The target is a YD repeat-containing protein from Flavobacteriaceae.

Target sequence: MKRILFLFTASLLFLACSNDDNNGSENPQELKIKKYTSISFDANGTPNGEMVEYFFDENGKKTKDHIIDAFYDYFWEYAYNDFGQITRKAHNHLNYPVDFVENYYYDQNSRPWVVFRDWDADGIDMDSISFSYQPQQINVQWFTPTQERTEFYYNTTDVLTAVKHIGDLGIVSDEIITYDSTLNITNLNLTTDYFNLEINHTYEYDVKINPFYEEFHNYPFNTYYYGYLFDHSLFISPSNATKITRTGTDTSENYVLEITFQYNDSDYPISSETKKDGVLFSRATYEYY

Starting minibinder sequence: MEEIKRVLRIYGAVKYVIDDILELVEKYKKGGTKEELLKELKKRYRYLEGAEFVPYLIVELAS

The two are predicted to dock like this:
Amino acid sequence: MKRILFLFTASLLFLACSNDDNNGSENPQELKIKKYTSISFDANGTPNGEMVEYFFDENGKKTKDHIIDAFYDYFWEYAYNDFGQITRKAHNHLNYPVDFVENYYYDQNSRPWVVFRDWDADGIDMDSISFSYQPQQINVQWFTPTQERTEFYYNTTDVLTAVKHIGDLGIVSDEIITYDSTLNITNLNLTTDYFNLEINHTYEYDVKINPFYEEFHNYPFNTYYYGYLFDHSLFISPSNATKITRTGTDTSENYVLEITFQYNDSDYPISSETKKDGVLFSRATYEYY
Amino acid sequence: MEEIKRVLRIYGAVKYVIDDILELVEKYKKGGTKEELLKELKKRYRYLEGAEFVPYLIVELAS
């Protein structure tokens, strides 16, 4: 859960949402997140050196990630066009130059069309990801036709309900998303018939404001073209999850996360603490413009 | 090994991470078990933004 990195924002697939331009109405209590920081702890309650930092501009766009985990220390940087669509995502590890770049291109309807990936940031070892569109379905294809793809399925009100990854082994994963009436995700179920694997997450929420929702709920697609949803569930529910329960085929990986938030007077979180199976796991802080 | 590299690229792993994982796969082919490889991949993949099924896919491709 600590690594939410590659994929989000700047997809305008949901820009048919024309109501973000509410000129005659202003909410002075609406805040824009500036920085999110999470640190992790070992079983003894001591910081373990792992950290996540997310940086945002005044338009709510994430511009930089800094991630320190058990194995790596690295950065992602994000650039956007004047329409708020991501155009570039670049990676470097600590003390090294950029070593991977994605460049995003859009069709005449402002929908993602192709992403060119430059695996050494040298213009030589490149591949591409292409996008195609059907009613209630988006297809993402890697490299050349027919080998690997991800299929995104939507209901009639444009809510994402399933994500399938198809590769050489057939359907490699099938994720099904369930929502309550307020559009909070209540269940995420992943199955793979080939591996006889099932993983299920359930979610409980408070009624306060998730600072990531406004910007990111309209753009979950960019983060899904890699064929996974779990890391994005924290961005696309309007409320903040206070309990997350994981169960699955390998029961040794089951857990319960319990998240406690502190809120400011505008009902935005300023800090949180996560316990995993009753043990301190992480603490986060939220800074606003 | 090319199939594993392709899978890792699909799921967004950058080159030095791919190289580390390929080295890990080679190590376990020489004297490890699939269970040991899966455990090590799970540690790394959680940090590489991969889907939770990817370690299982890599173990299958490594066999």

All structures and binding effects described here are computed predictions, not measurements.

## Mutant 1: I10E and Y47R

The pair I10E and Y47R scores below the starting design. Ile10, in the binder's first helix, packs against target Trp142 and Glu148. Glutamate keeps those contacts and hydrogen-bonds to target Thr144, but puts a negative charge beside Glu148.

The binder's loop residue Tyr47 lies against target Arg3, Asp69, Ala70 and Phe71 and hydrogen-bonds to Glu50, whereas arginine only grazes Asp69. The binder also shifts position. Charge repulsion and lost aromatic packing are both plausible causes.

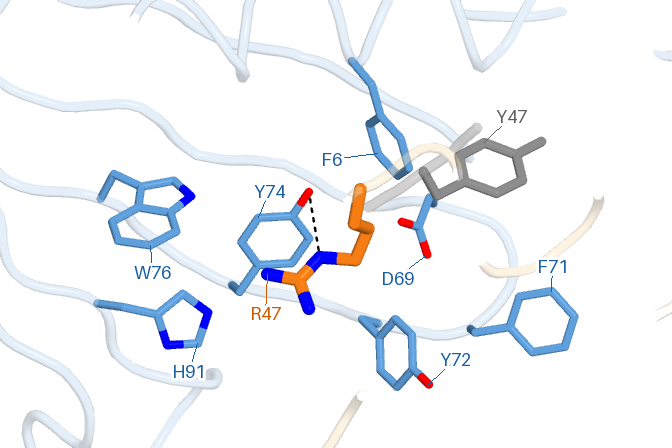
Y47R near target Asp69, Phe71 and Tyr72, with the old side chain gray, the new one orange and target residues blue. Dashes in these pictures mark polar contacts in a single prediction; the text counts only contacts that most of the models share.

## Mutant 2: G12L and V17Y

With G12L and V17Y, the mutant scores far below the working design, which is still the starting sequence. Originally, loop residue Gly12 brushes target Tyr226, and Val17 in the second helix rests on target Tyr72. The mutant cannot be placed reliably on the target, so its contacts offer no explanation. Leucine may disturb a loop that needs glycine's small size or flexibility, but the tyrosine could also contribute.

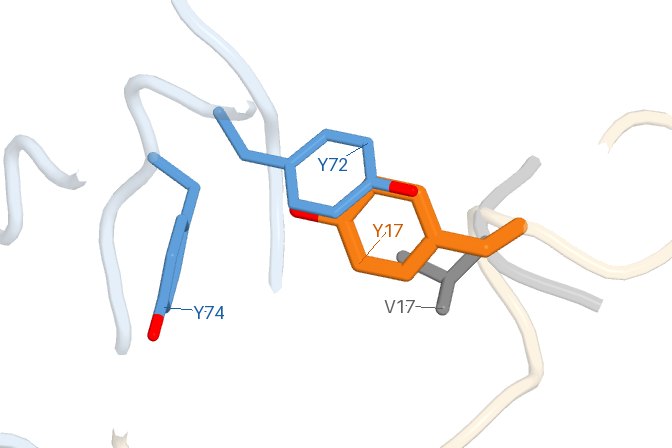
V17Y overlaid on the earlier design's pose, beside target Tyr72 and Tyr74.

## Mutant 3: R9F and K15T

Combining R9F with K15T gives a mutant that scores far below the working design. Arg9, in the first helix, forms salt bridges with target Asp125 and Asp127. Phenylalanine retains the packing on target Trp119 and the backbone hydrogen bond to Arg117, but cannot pair with the acids. The binder's Arg6 also loses its bridges to target Glu148 and Asp168.

Lysine and threonine at position 15 both make only glancing contact, so the lost charge pairs are the likelier cause.

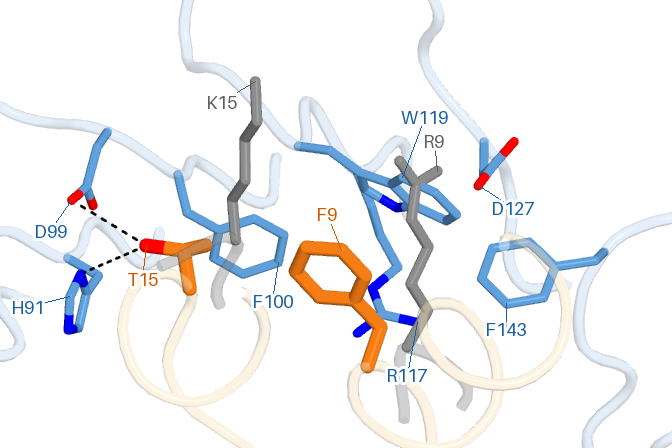
R9F and K15T with target Arg117, Trp119 and Asp127.

## Mutant 4: V17F

V17F alone scores about level with the working design. Phenylalanine rests on target Tyr72 just as valine does, and the binder's Leu48 picks up contact with target Tyr228. Position 17 appears to have room for a ring, although the ring finds no new partner.

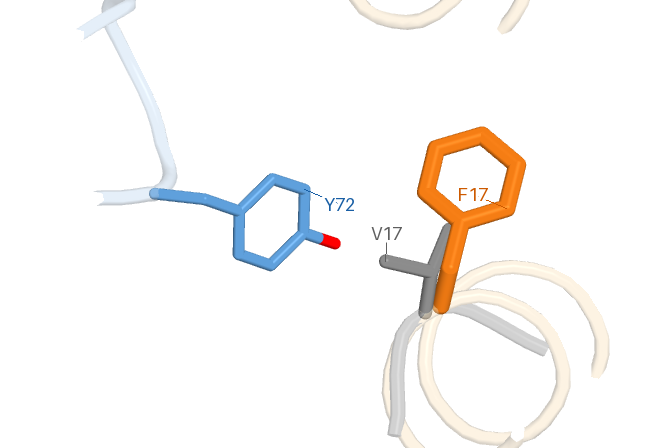
V17F beside target Tyr72.

## Mutant 5: V14I and D20N

Together, V14I and D20N score below the working design. Val14, in the loop after the first helix, sits against target Trp76, His91 and Phe100, and the longer isoleucine loses Phe100. Asp20, in the second helix, packs on and hydrogen-bonds to target Tyr72, which asparagine hardly reaches. The binder's Lys43 also leaves target Phe71. Both substitutions are conservative, yet either could loosen the fit against this aromatic surface.

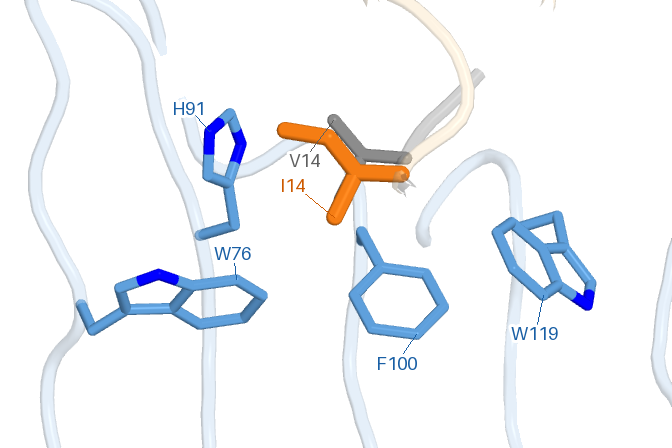
V14I among target Trp76, His91, Phe100 and Trp119.

## Mutant 6: R46K

The substitution R46K scores much the same as the working design. Arg46, in the loop after the third helix, has no persistent target contact here, while lysine forms a salt bridge with target Glu50. The new pair may be too exposed to water to add much.

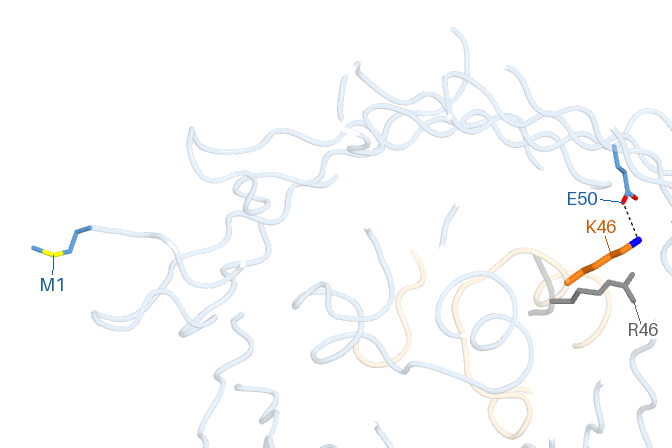
R46K with target Glu50 and Met1.

## Mutant 7: L48W

With L48W, the design scores about as it did before. Leu48, in the same loop, packs against target Tyr72, but tryptophan finds no lasting partner. This suggests that the leucine contact is dispensable, and that extra bulk alone achieves little here.

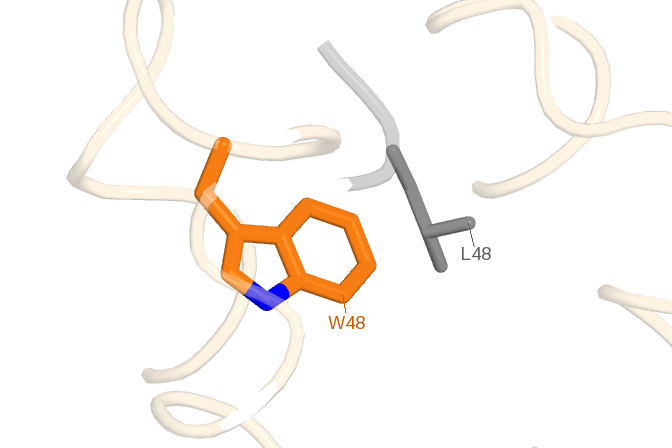
L48W with the old binder overlaid on the new pose and no target residue close enough to draw.

## Mutant 8: A13I

A13I scores above the working design and takes its place. In the loop after the first helix, both alanine and isoleucine only skim target Trp119. Elsewhere, the binder's Phe53 loses contact with target Val172, and its Glu60 with target Phe195. The contacts do not explain the gain. The branched side chain might steady the loop, but that is conjecture.

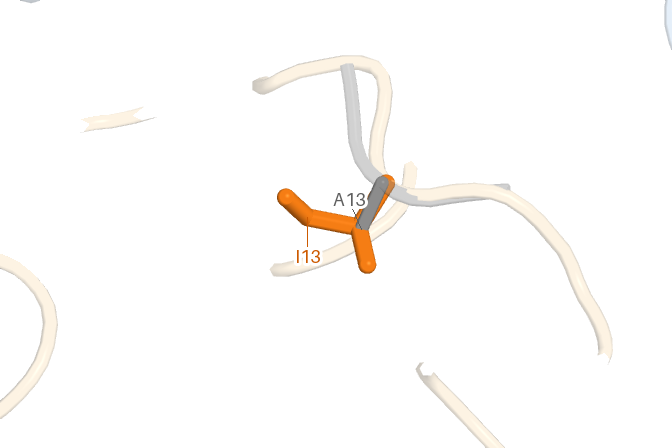
A13I, with no target residue close enough to draw.

## Mutant 9: V17M and L48Y

Adding V17M and L48Y yields a mutant that scores on a par with the working design, which now carries Ile13. Methionine keeps valine's contact with target Tyr72 and extends to Tyr74. Leu48 rests on target Tyr228 in the working design, whereas tyrosine makes only faint contact with Tyr74 and Gly227.

The binder's Lys15 gains a salt bridge to target Asp120, and its Glu60 returns to target Phe195. These gains and losses may be minor, or may cancel.

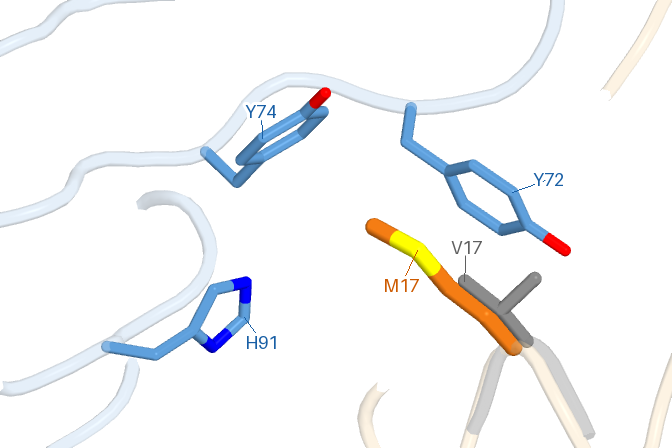
V17M near target Tyr72, Tyr74 and His91.

## Mutant 10: V17R

V17R scores roughly even with the working design. Arginine preserves the packing on target Tyr72 and adds a salt bridge to Asp69. However, the binder's Asp20 stops packing on Tyr72, and its Lys43 on target Phe71, which may offset the bridge. Position 17 appears to tolerate charge as well as bulk.

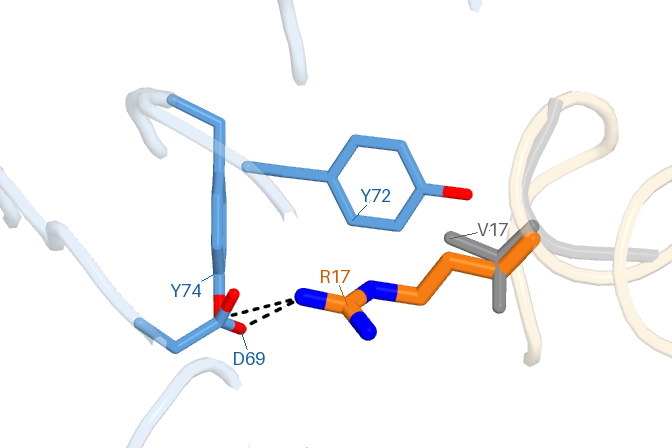
V17R with target Asp69, Tyr72 and Tyr74.

## Mutant 11: D20L and E60R

The mutant carrying D20L and E60R scores below the working design. Leucine cannot make Asp20's hydrogen bond to target Tyr72 and lies against Phe71 instead. In the fourth helix, Arg60 packs on and hydrogen-bonds to target Tyr194, just as Glu60 does.

The binder moves, bringing its Tyr45 onto target Phe71 while its Tyr16 leaves target His91 and its Lys43 leaves Phe71. Position 20 is the stronger suspect, although the charge reversal at position 60 may also matter.

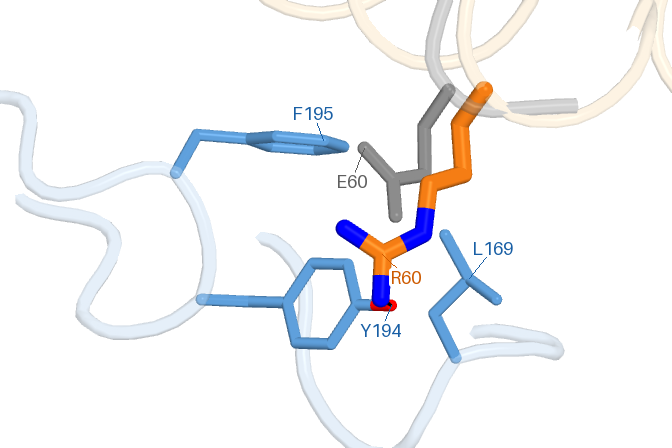
E60R beside target Leu169, Tyr194 and Phe195.

## Mutant 12: D20F and E52L

When D20F accompanies E52L, the design scores far below the working design. Phenylalanine packs on target Tyr72 without aspartate's hydrogen bond. Leucine keeps loop residue Glu52's contact with target Ile199 and removes a negative charge near Glu253, but forfeits the salt bridge to Arg246. The binder's Phe53 also loses target His165. Hydrophobic contact seems a poor replacement for these polar interactions, though the cost cannot be divided between the substitutions.

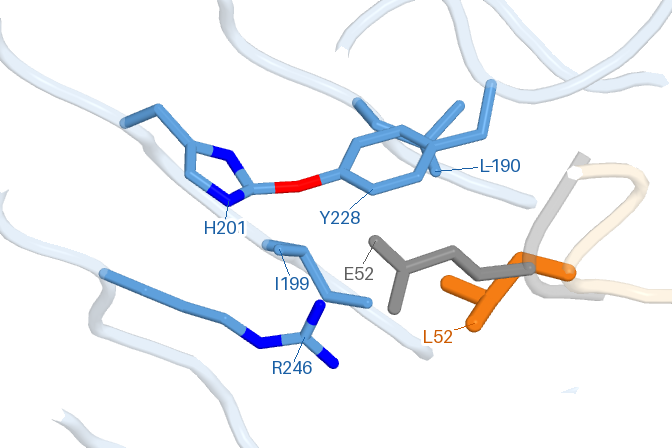
E52L near target Ile199, His201 and Arg246.

## Mutant 13: I10T and K15R

I10T paired with K15R scores about equal to the working design. Threonine keeps isoleucine's packing on target Trp142 and Glu148 and its backbone hydrogen bond to Arg117. It adds a backbone bond to Trp142 and, like the earlier glutamate, a hydrogen bond to Thr144, this time without a negative charge.

Arg15, at the start of the second helix, bridges to target Asp120 and Asp125, where lysine only grazes Asp120. The binder's Val14 loses target Trp76. The added polar contacts may merely repay the cost of shedding water.

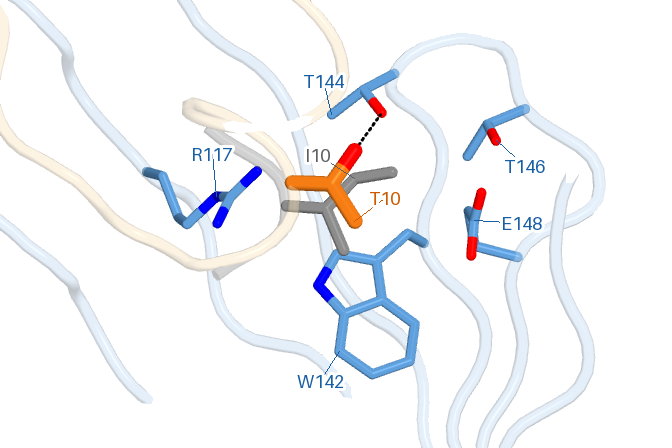
I10T among target Trp142, Thr144 and Glu148.

## Mutant 14: L48F and Y56R

The combination of L48F and Y56R scores above the working design and replaces it. Phe48 trades leucine's contact with target Tyr228 for packing on Tyr72 and Tyr74, a fit that neither tryptophan nor tyrosine achieved. In the fourth helix, Arg56 retains tyrosine's packing on target Phe195 and Leu197, and its charged tip pairs with Glu253.

Elsewhere, binder Tyr11 gains a hydrogen bond to target Tyr228, binder Glu49 gains one to target His232, and binder Arg44 settles on target Tyr72. Binder Ala51 leaves target Tyr228, and binder Phe53 leaves target His165 and Ser173. Either substitution could account for the improvement, since neither is tested alone.

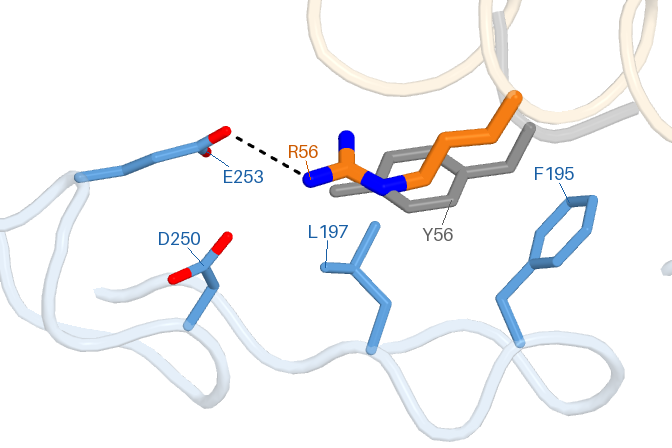
Y56R with target Phe195, Leu197, Asp250 and Glu253.

## The resulting design

The best design overall carries A13I, L48F and Y56R. It scores far above the starting design, and its interface is predicted with confidence.

Final sequence: MEEIKRVLRIYGIVKYVIDDILELVEKYKKGGTKEELLKELKKRYRYFEGAEFVPRLIVELAS

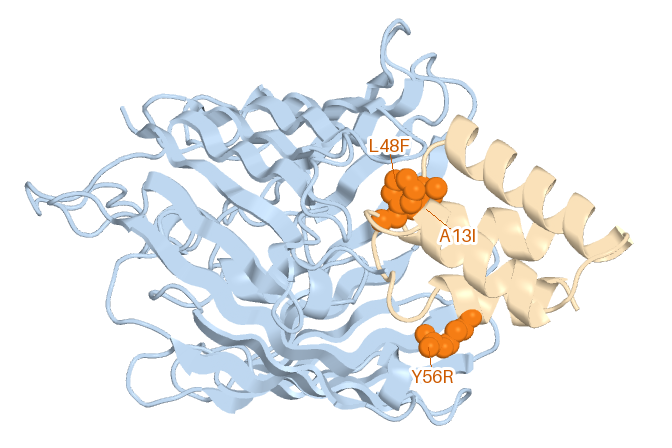
The final complex, with the target pale blue, the binder pale orange and side chains that differ from the start shown as orange spheres.

## What the target wants

The predictions favor a binder that covers the target's aromatic surfaces while pairing with its charges. Binder Tyr16, Val17, Lys43, Arg44 and Phe48 cover the region around target Phe71, Tyr72 and Tyr74. Binder Tyr11 packs and hydrogen-bonds at target His165 and Tyr228, while binder Phe53, Arg56 and Leu57 gather around target Phe195.

Positive side chains suit binder positions 6, 9, 42 and 56, which face target Asp168, Asp125, Asp127 and Glu253. Acids suit positions 20 and 52, opposite target Tyr72 and Arg246. Every mutant that replaces Asp20 scores lower, although each carries another substitution too. Isoleucine at position 13 is the only improvement traced to a single substitution, while position 17 accepts varied side chains without benefit.

The predictions also favor keeping binder Gly12, Val14 and Tyr47, on the evidence of paired substitutions. They argue against an acid beside target Glu148, against trading established polar contacts for hydrophobic bulk, and against assuming that an extra salt bridge will help.